# Fitting an antibody to an Asgard MoaD/ThiS protein

The surface this antibody Fv covers is a patch of exposed hydrophobic side chains, rimmed by charged loops and running into a glycine-tipped tail. It belongs to a MoaD/ThiS family protein from the Asgard group.

Target: MNIFIHCFGQVRTITNEAKLSIDVPEGSSITQAIDIFVKKFGEELEKLLYREGKLRDFYSIQIDRNNVRNDELSDTKVEMDQTISIIPFVSGG

Starting Fv: VH: QVQLVQSGAEVKKPGASVKVSCKVSGYNLNEREMHWVRQAPGKGLEWMGGFIVEVDFRIYAQKFQGRVTMTEDTSTDTAYMELSSLRSEDTAVYYCATTNVDFGRINLFEPWGRGTLVTVSS VL: QSALTQPPSASGSPGQSVTISCTGTSSSIYAYDEISWYQQHPGKAPKLMIYEVTKRPSGVPDRFSGSKSGNTASLTVSGLQAEDEADYYCSSYDSKLGEKVFGTGTKVTVL

The two are predicted to dock like this:
Amino acid sequence: MNIFIHCFGQVRTITNEAKLSIDVPEGSSITQAIDIFVKKFGEELEKLLYREGKLRDFYSIQIDRNNVRNDELSDTKVEMDQTISIIPFVSGG
Amino acid sequence: QVQLVQSGAEVKKPGASVKVSCKVSGYNLNEREMHWVRQAPGKGLEWMGGFIVEVDFRIYAQKFQGRVTMTEDTSTDTAYMELSSLRSEDTAVYYCATTNVDFGRINLFEPWGRGTLVTVSS
Amino acid sequence: QSALTQPPSASGSPGQSVTISCTGTSSSIYAYDEISWYQQHPGKAPKLMIYEVTKRPSGVPDRFSGSKSGNTASLTVSGLQAEDEADYYCSSYDSKLGEKVFGTGTKVTVL
């Protein structure tokens, strides 16, 4: 199924696109979708977004402009044609 | 050339509010993060919060929660910071700063506005 | 309470080197590679000198260098010049606060 990634800051510099389409399995969580995105762009994006295999805690995540708490990312499913925004702000939770 | 042009100095009484503006040129306000940082006279830098217009995302430092509001007017490429219930310890220079995507790295502050002095005195 | 601690002052003669420490905790300096240094002359806005611990923006001379070990980041200004007399601030994230934090600041004097 198709989803969109909305990129900001250094993420946008690596992807060279503000918003891009990726295919993920139906029933994918936000965490799974981000991992597919990271693997598409390789080590440079992995180092930027991840520390010790986990999303760095200073990123805030939205689905269609709705904030998702970082401790809910693995339990939140993405639906077809939704947009995940990866916001490089310090998360307040 | 990216430039941040801030509004002029203000003098306020305790209990009032202040609204500082930051006009952006050289890029559209909706393309970059905007942050606000203040500095009391003779003191260090203090991050107040920031926003991304494109996704209507805002975050405020815990110290300022309930007193600060950060807004924008994309038709004029102008960001605003409003601080309410002013006290004498809110006397400071208030800076706007953005992130420079041309460095392509980490969320970092470049360039900065020249600052707006807000003086709170009775 | 968890500001990044810097010495209040440092000094050197022209041509010498000065090193400014920035000490945090496991939740700040140790935890992050997103550490920046800013130079501020009196009455001016801060200027980015170092980002990602060691990297210099275009236009910043290579006599400015950064490093990190454990809970301490350091800025070294070599070949000290009169225009280097300024205040210097480190910056990082702090996971306990969920915020960006700045150091307490160091006034560098050129003798």

Structures and outcomes here are all computed, so every statement about binding is a prediction, not a measurement. H: and L: mark the binder's heavy and light chains, numbered sequentially; unprefixed residues are the target's. Each candidate is made from, and compared with, the template: the best design so far.

## The heavy-chain loops

Q: H:Glu54 hydrogen-bonds to His6 and Arg65, touches Phe8 and forms a salt bridge with Arg12. What does H:E54W do?

A: It is predicted to be harmful. The model cannot place the complex reliably, perhaps because a bulky, uncharged ring replaces those polar links.

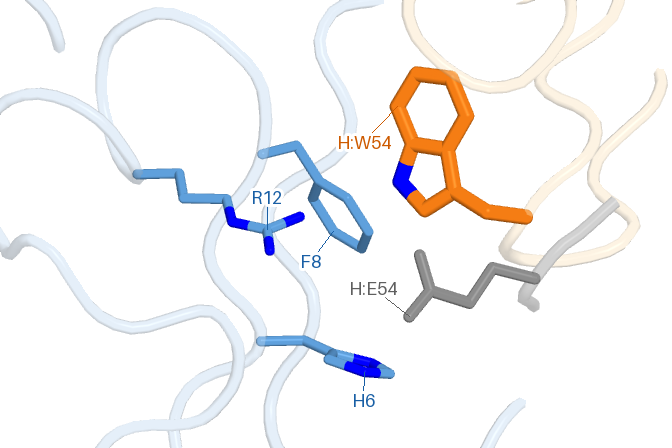
H:E54W near His6, Phe8 and Arg12, with the old side chain gray, the new one orange and target residues blue. Each close-up shows one of several predicted models, with close polar atoms joined by dashes; the discussion ignores those that don't recur across predictions.

Q: H:Arg105 rests against Gln10. What follows from H:R105G?

A: The change is predicted to be neutral, and the template stays. Glycine makes no lasting contact, suggesting the arginine contributes little here.

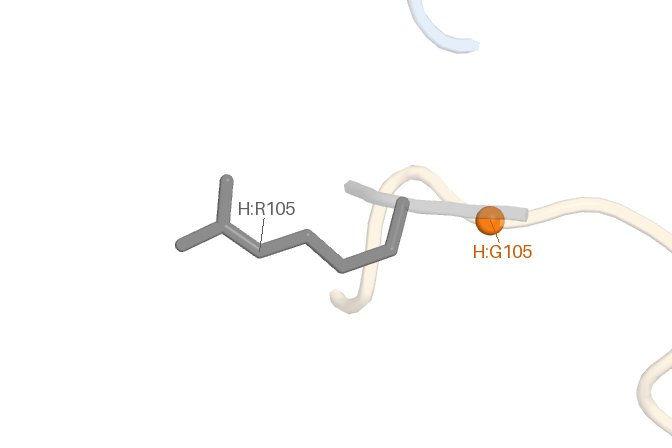
H:R105G, with the old binder laid onto the new pose and no target residue close enough to draw.

Q: H:Ile52 touches Phe8 and Phe89, H:Phe103 has no stable partner, and L:Tyr30 grazes Arg51. How does H:I52V/H:F103T/L:Y30G fare?

A: It scores about level and is not kept. Valine retains only Phe89, threonine brushes Gln10, and glycine loses Arg51. These changes may be minor or may cancel out.

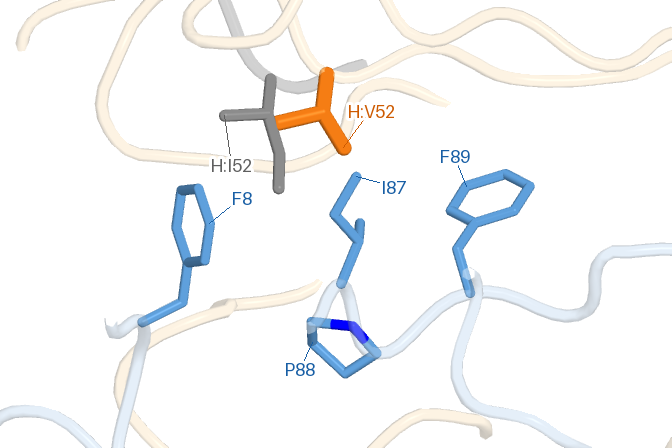
H:I52V beside Phe8, Ile87 and Phe89.

## CDR-L3 beside Val90

Q: L:Tyr93 lies against Phe58 and Val90. What about L:Y93E?

A: Computed binding goes down, and no dependable pose emerges. A carboxylate probably suits these nonpolar neighbours poorly.

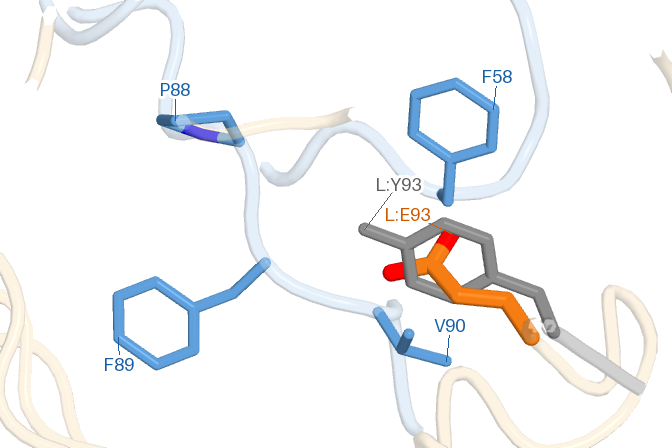
L:Y93E laid onto the earlier design's pose, near Phe58 and Val90.

Q: L:Lys100 has no consistent target contact. What does L:K100Y change?

A: It is predicted to be harmless but is not adopted. The ring only skims Pro88, Phe89 and Val90, perhaps too lightly to matter, though heavy-chain contacts appear with Gly9, Leu48 and Val90.

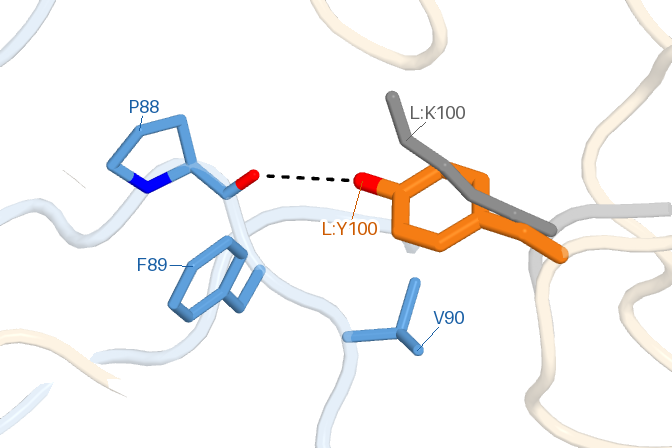
L:K100Y near Pro88, Phe89 and Val90.

## Around Phe8, Ile87 and Phe89

Q: H:Gly50 and H:Phe51 graze Phe89, while H:Val55 sits against Phe8 and Ile87. What happens with H:G50S/H:F51P/H:V55E?

A: The candidate scores below the template, with its placement uncertain. Proline might distort the backbone, or glutamate might bury a charge; the causes cannot be separated.

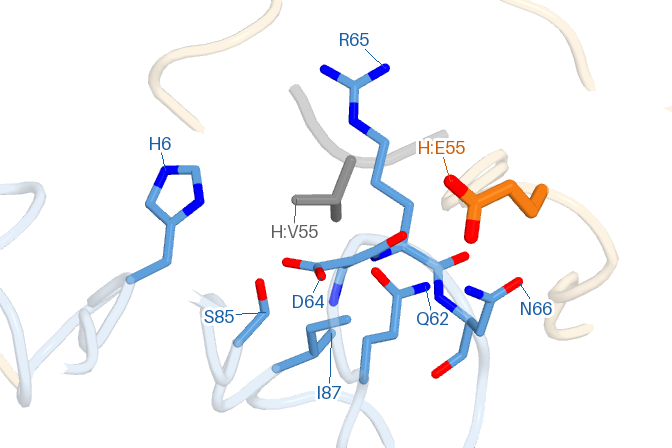
H:V55E laid onto the earlier design's pose, near His6, Gln62 and Ile87.

Q: H:Phe57 covers Ser60, Ile87 and Phe89, H:Val101 brushes Thr13, and H:Asp102 has no regular partner. How does H:F57L/H:V101L/H:D102F compare?

A: It is predicted to be beneficial and becomes the template. H:Leu101 and H:Phe102 both meet Phe8 and form backbone-to-backbone hydrogen bonds with Gly9; H:Phe102 also reaches Arg12. H:Leu57 keeps Phe89, while H:Glu54 loses His6. The new CDR-H3 grip is a plausible explanation, though no mutation is isolated.

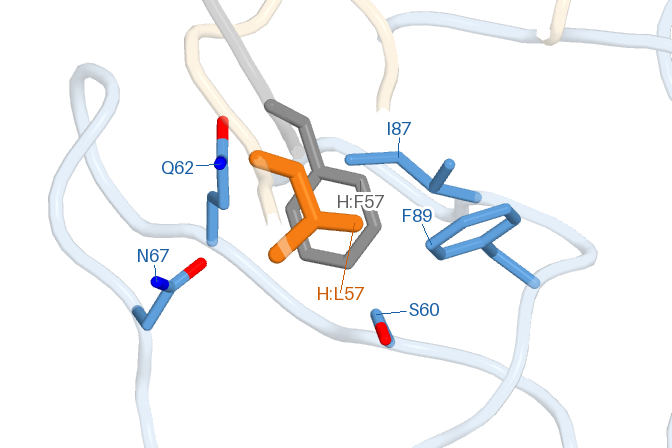
H:F57L beside Ser60, Ile87 and Phe89.

Q: H:Leu57 contacts Phe89, H:Phe103 skims Gly9, Arg12 and Thr13, and L:Ser95 grazes Asp57. What comes of H:L57I/H:F103H/L:S95H?

A: Computed binding falls. Isoleucine adds Ile87, L:His95 hydrogen-bonds to Asp57, and H:His103 brushes Gly9 and Gln10. However, H:Phe102 loses Phe8 and its Gly9 bond, which may outweigh the additions.

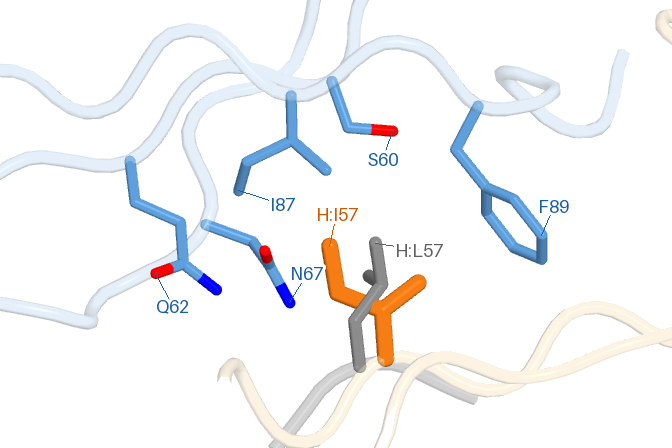
H:L57I beside Ile87 and Phe89.

## The Phe58 loop and the Phe8 patch

Q: H:Glu33 touches Phe89, L:Ala31 has a backbone hydrogen bond with Arg51, L:Glu34 meets Phe58 and pairs with Arg56, and L:Lys100 now touches Val90. What about H:E33I/L:A31D/L:E34Y/L:K100W?

A: This candidate scores above the template and replaces it. H:Ile33 keeps Phe89, L:Asp31 adds a salt bridge with Arg51, L:Tyr34 keeps Phe58 but gives up the Arg56 bridge, and L:Trp100 spans Phe58 and Val90. Replacing charges beside hydrophobic residues probably helps, though the credit belongs to the set.

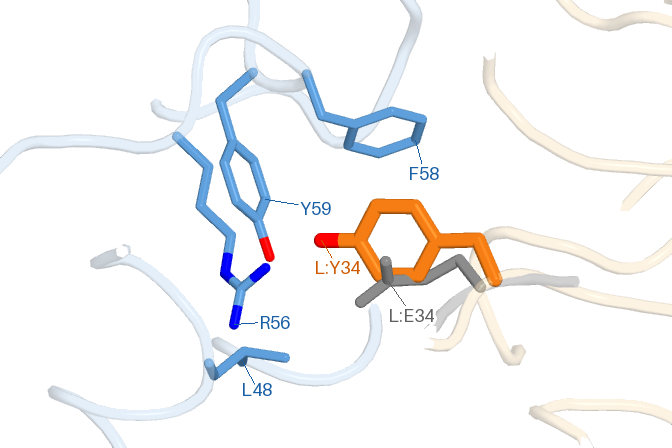
L:E34Y near Arg56 and Phe58.

Q: H:Val55 nestles against Phe8 and Ile87, with a backbone hydrogen bond to Gln62. What does H:V55L do?

A: It is predicted to be strongly deleterious, and the model finds no trustworthy pose. Leucine is also hydrophobic, so the likely problem is space. That would fit the earlier candidate carrying the longer glutamate here too.

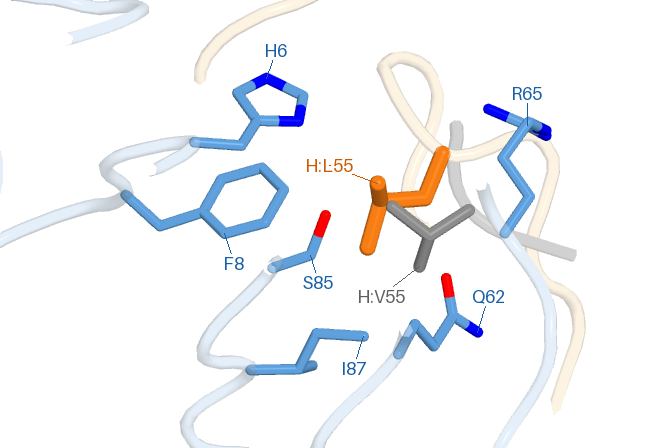
H:V55L among Phe8, Gln62 and Ile87.

Q: H:Phe103 now leans on Arg12. How does H:F103T fare alone?

A: Computed binding rises sharply, giving a new template. Threonine merely grazes Gly9, while L:Tyr32 gains a hydrogen bond to the Asp57 backbone and L:Tyr34 one to Arg56. Local contacts do not explain the gain. The same mutation was in an earlier neutral candidate, so its effect apparently depends on context.

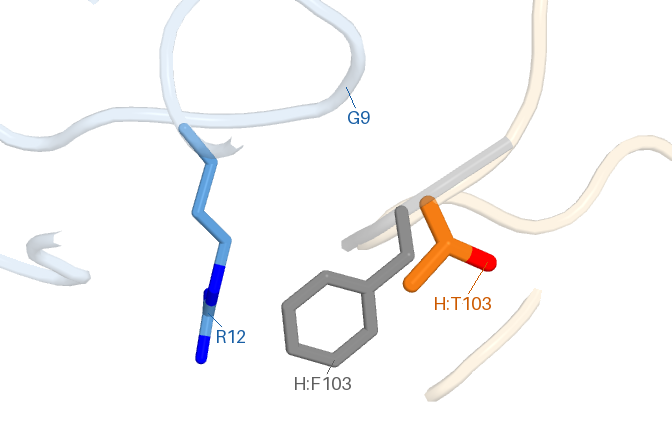
H:F103T near Gly9 and Arg12.

## Asp57, Gln10 and their neighbours

Q: H:Arg105 touches Gln10. L:Tyr32 and L:Tyr93 both hydrogen-bond to Asp57, the first also contacting Arg51 and Arg56, the second Phe58 and Val90. What happens with H:R105K/L:Y32V/L:Y93V?

A: The candidate is less likely to bind, by the model. Lysine keeps Gln10, but both valines touch only Phe58. Losing the tyrosines' reach and hydrogen bonds is the probable cost.

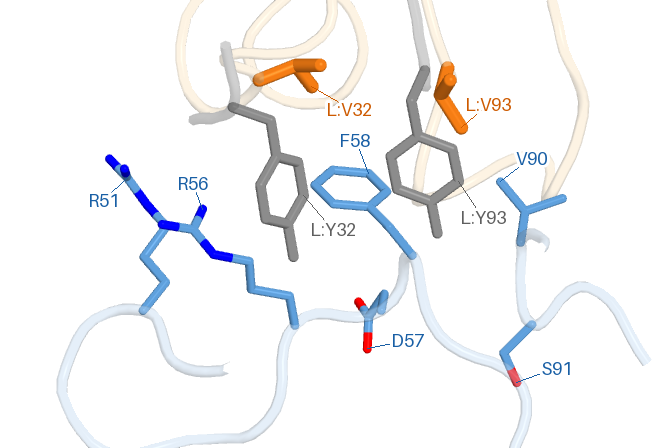
L:Y93V and L:Y32V around Asp57, Phe58 and Val90.

Q: H:Gly104 skims Gly9 and Gln10, H:Ile106 contacts Phe58, L:Tyr30 grazes Arg51, and L:Tyr32 holds Arg51, Arg56 and Asp57. What about H:G104K/H:I106Y/L:Y30D/L:Y32K?

A: It scores far below the template. H:Lys104 meets Gln10, H:Tyr106 adds Tyr59 and Pro88, L:Asp30 still grazes Arg51, and L:Lys32 forms a salt bridge with Asp57. Yet H:Leu101 and H:Phe102 lose their Gly9 backbone bonds, and H:Phe102 leaves Phe8. Added bulk may have displaced CDR-H3.

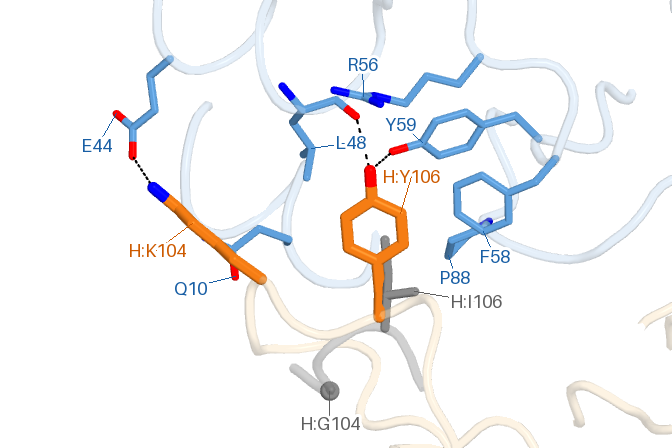
H:I106Y and H:G104K near Gln10, Phe58, Tyr59 and Pro88.

## Phe89 and the tail

Q: H:Ile33 rests on Phe89. What does H:I33T do?

A: Computed binding drops. Threonine still touches Phe89, but being smaller and polar it probably complements the ring less well. L:Tyr32 also loses Arg51, and L:Tyr34 its Arg56 hydrogen bond.

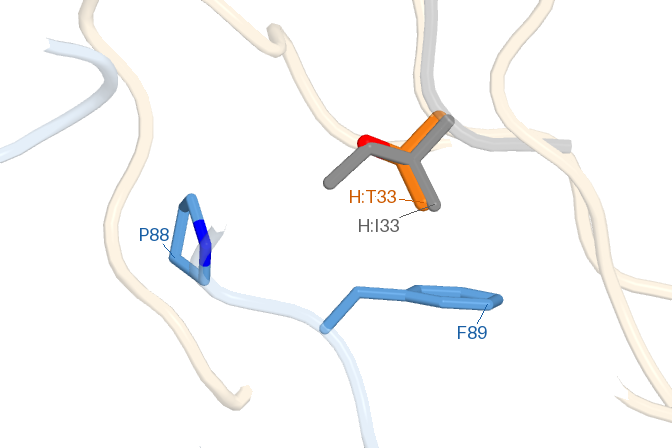
H:I33T beside Pro88 and Phe89.

Q: H:Ile59 lies against Phe89 and Val90. How does H:I59Y compare?

A: It is predicted to be helpful and is kept. Tyrosine retains both contacts and extends to Gly92, plausibly covering more of the tail. Elsewhere, H:Ile106 gains a backbone hydrogen bond with Gln10, and L:Asp31 switches its salt bridge from Arg51 to Arg56.

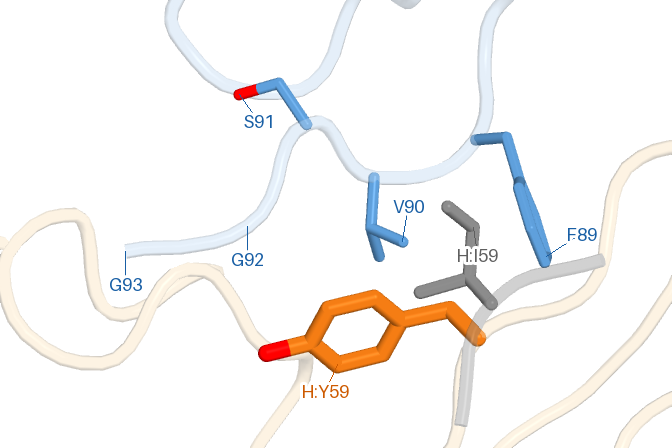
H:I59Y alongside Phe89, Val90 and Gly92.

## The whole interface

The best design carries H:E33I/H:F57L/H:I59Y/H:V101L/H:D102F/H:F103T and L:A31D/L:E34Y/L:K100W. It scores far above the starting Fv, with a confidently predicted interface.

Final Fv: VH: QVQLVQSGAEVKKPGASVKVSCKVSGYNLNERIMHWVRQAPGKGLEWMGGFIVEVDLRYYAQKFQGRVTMTEDTSTDTAYMELSSLRSEDTAVYYCATTNLFTGRINLFEPWGRGTLVTVSS VL: QSALTQPPSASGSPGQSVTISCTGTSSSIYDYDYISWYQQHPGKAPKLMIYEVTKRPSGVPDRFSGSKSGNTASLTVSGLQAEDEADYYCSSYDSKLGEWVFGTGTKVTVL

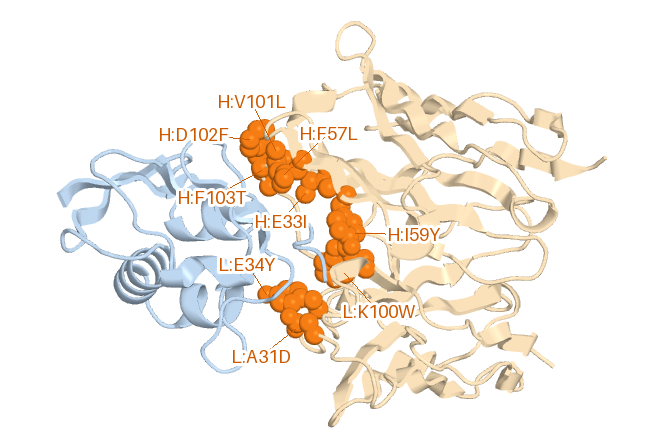
The final complex, with the target pale blue, the binder pale orange and side chains that differ from the start as orange spheres.

The predictions favor hydrophobic cover for Phe89 and Val90, including isoleucine at H:33 and tyrosine at H:59. At Phe8, they favor compact H:Val55 alongside nonpolar H:Leu101 and H:Phe102, whose backbones pair with Gly9, and threonine over phenylalanine at neighbouring H:103. Around Phe58, they favor aromatics at L:34, L:93 and L:100, with hydrogen bonds to Asp57 and an acidic residue such as L:Asp31 facing the nearby arginines.

They disfavor longer side chains at H:55, tryptophan at H:54, threonine at H:33 and glutamate at L:93. Above all, extra contacts do not appear worth loosening CDR-H3 from Phe8 and Gly9.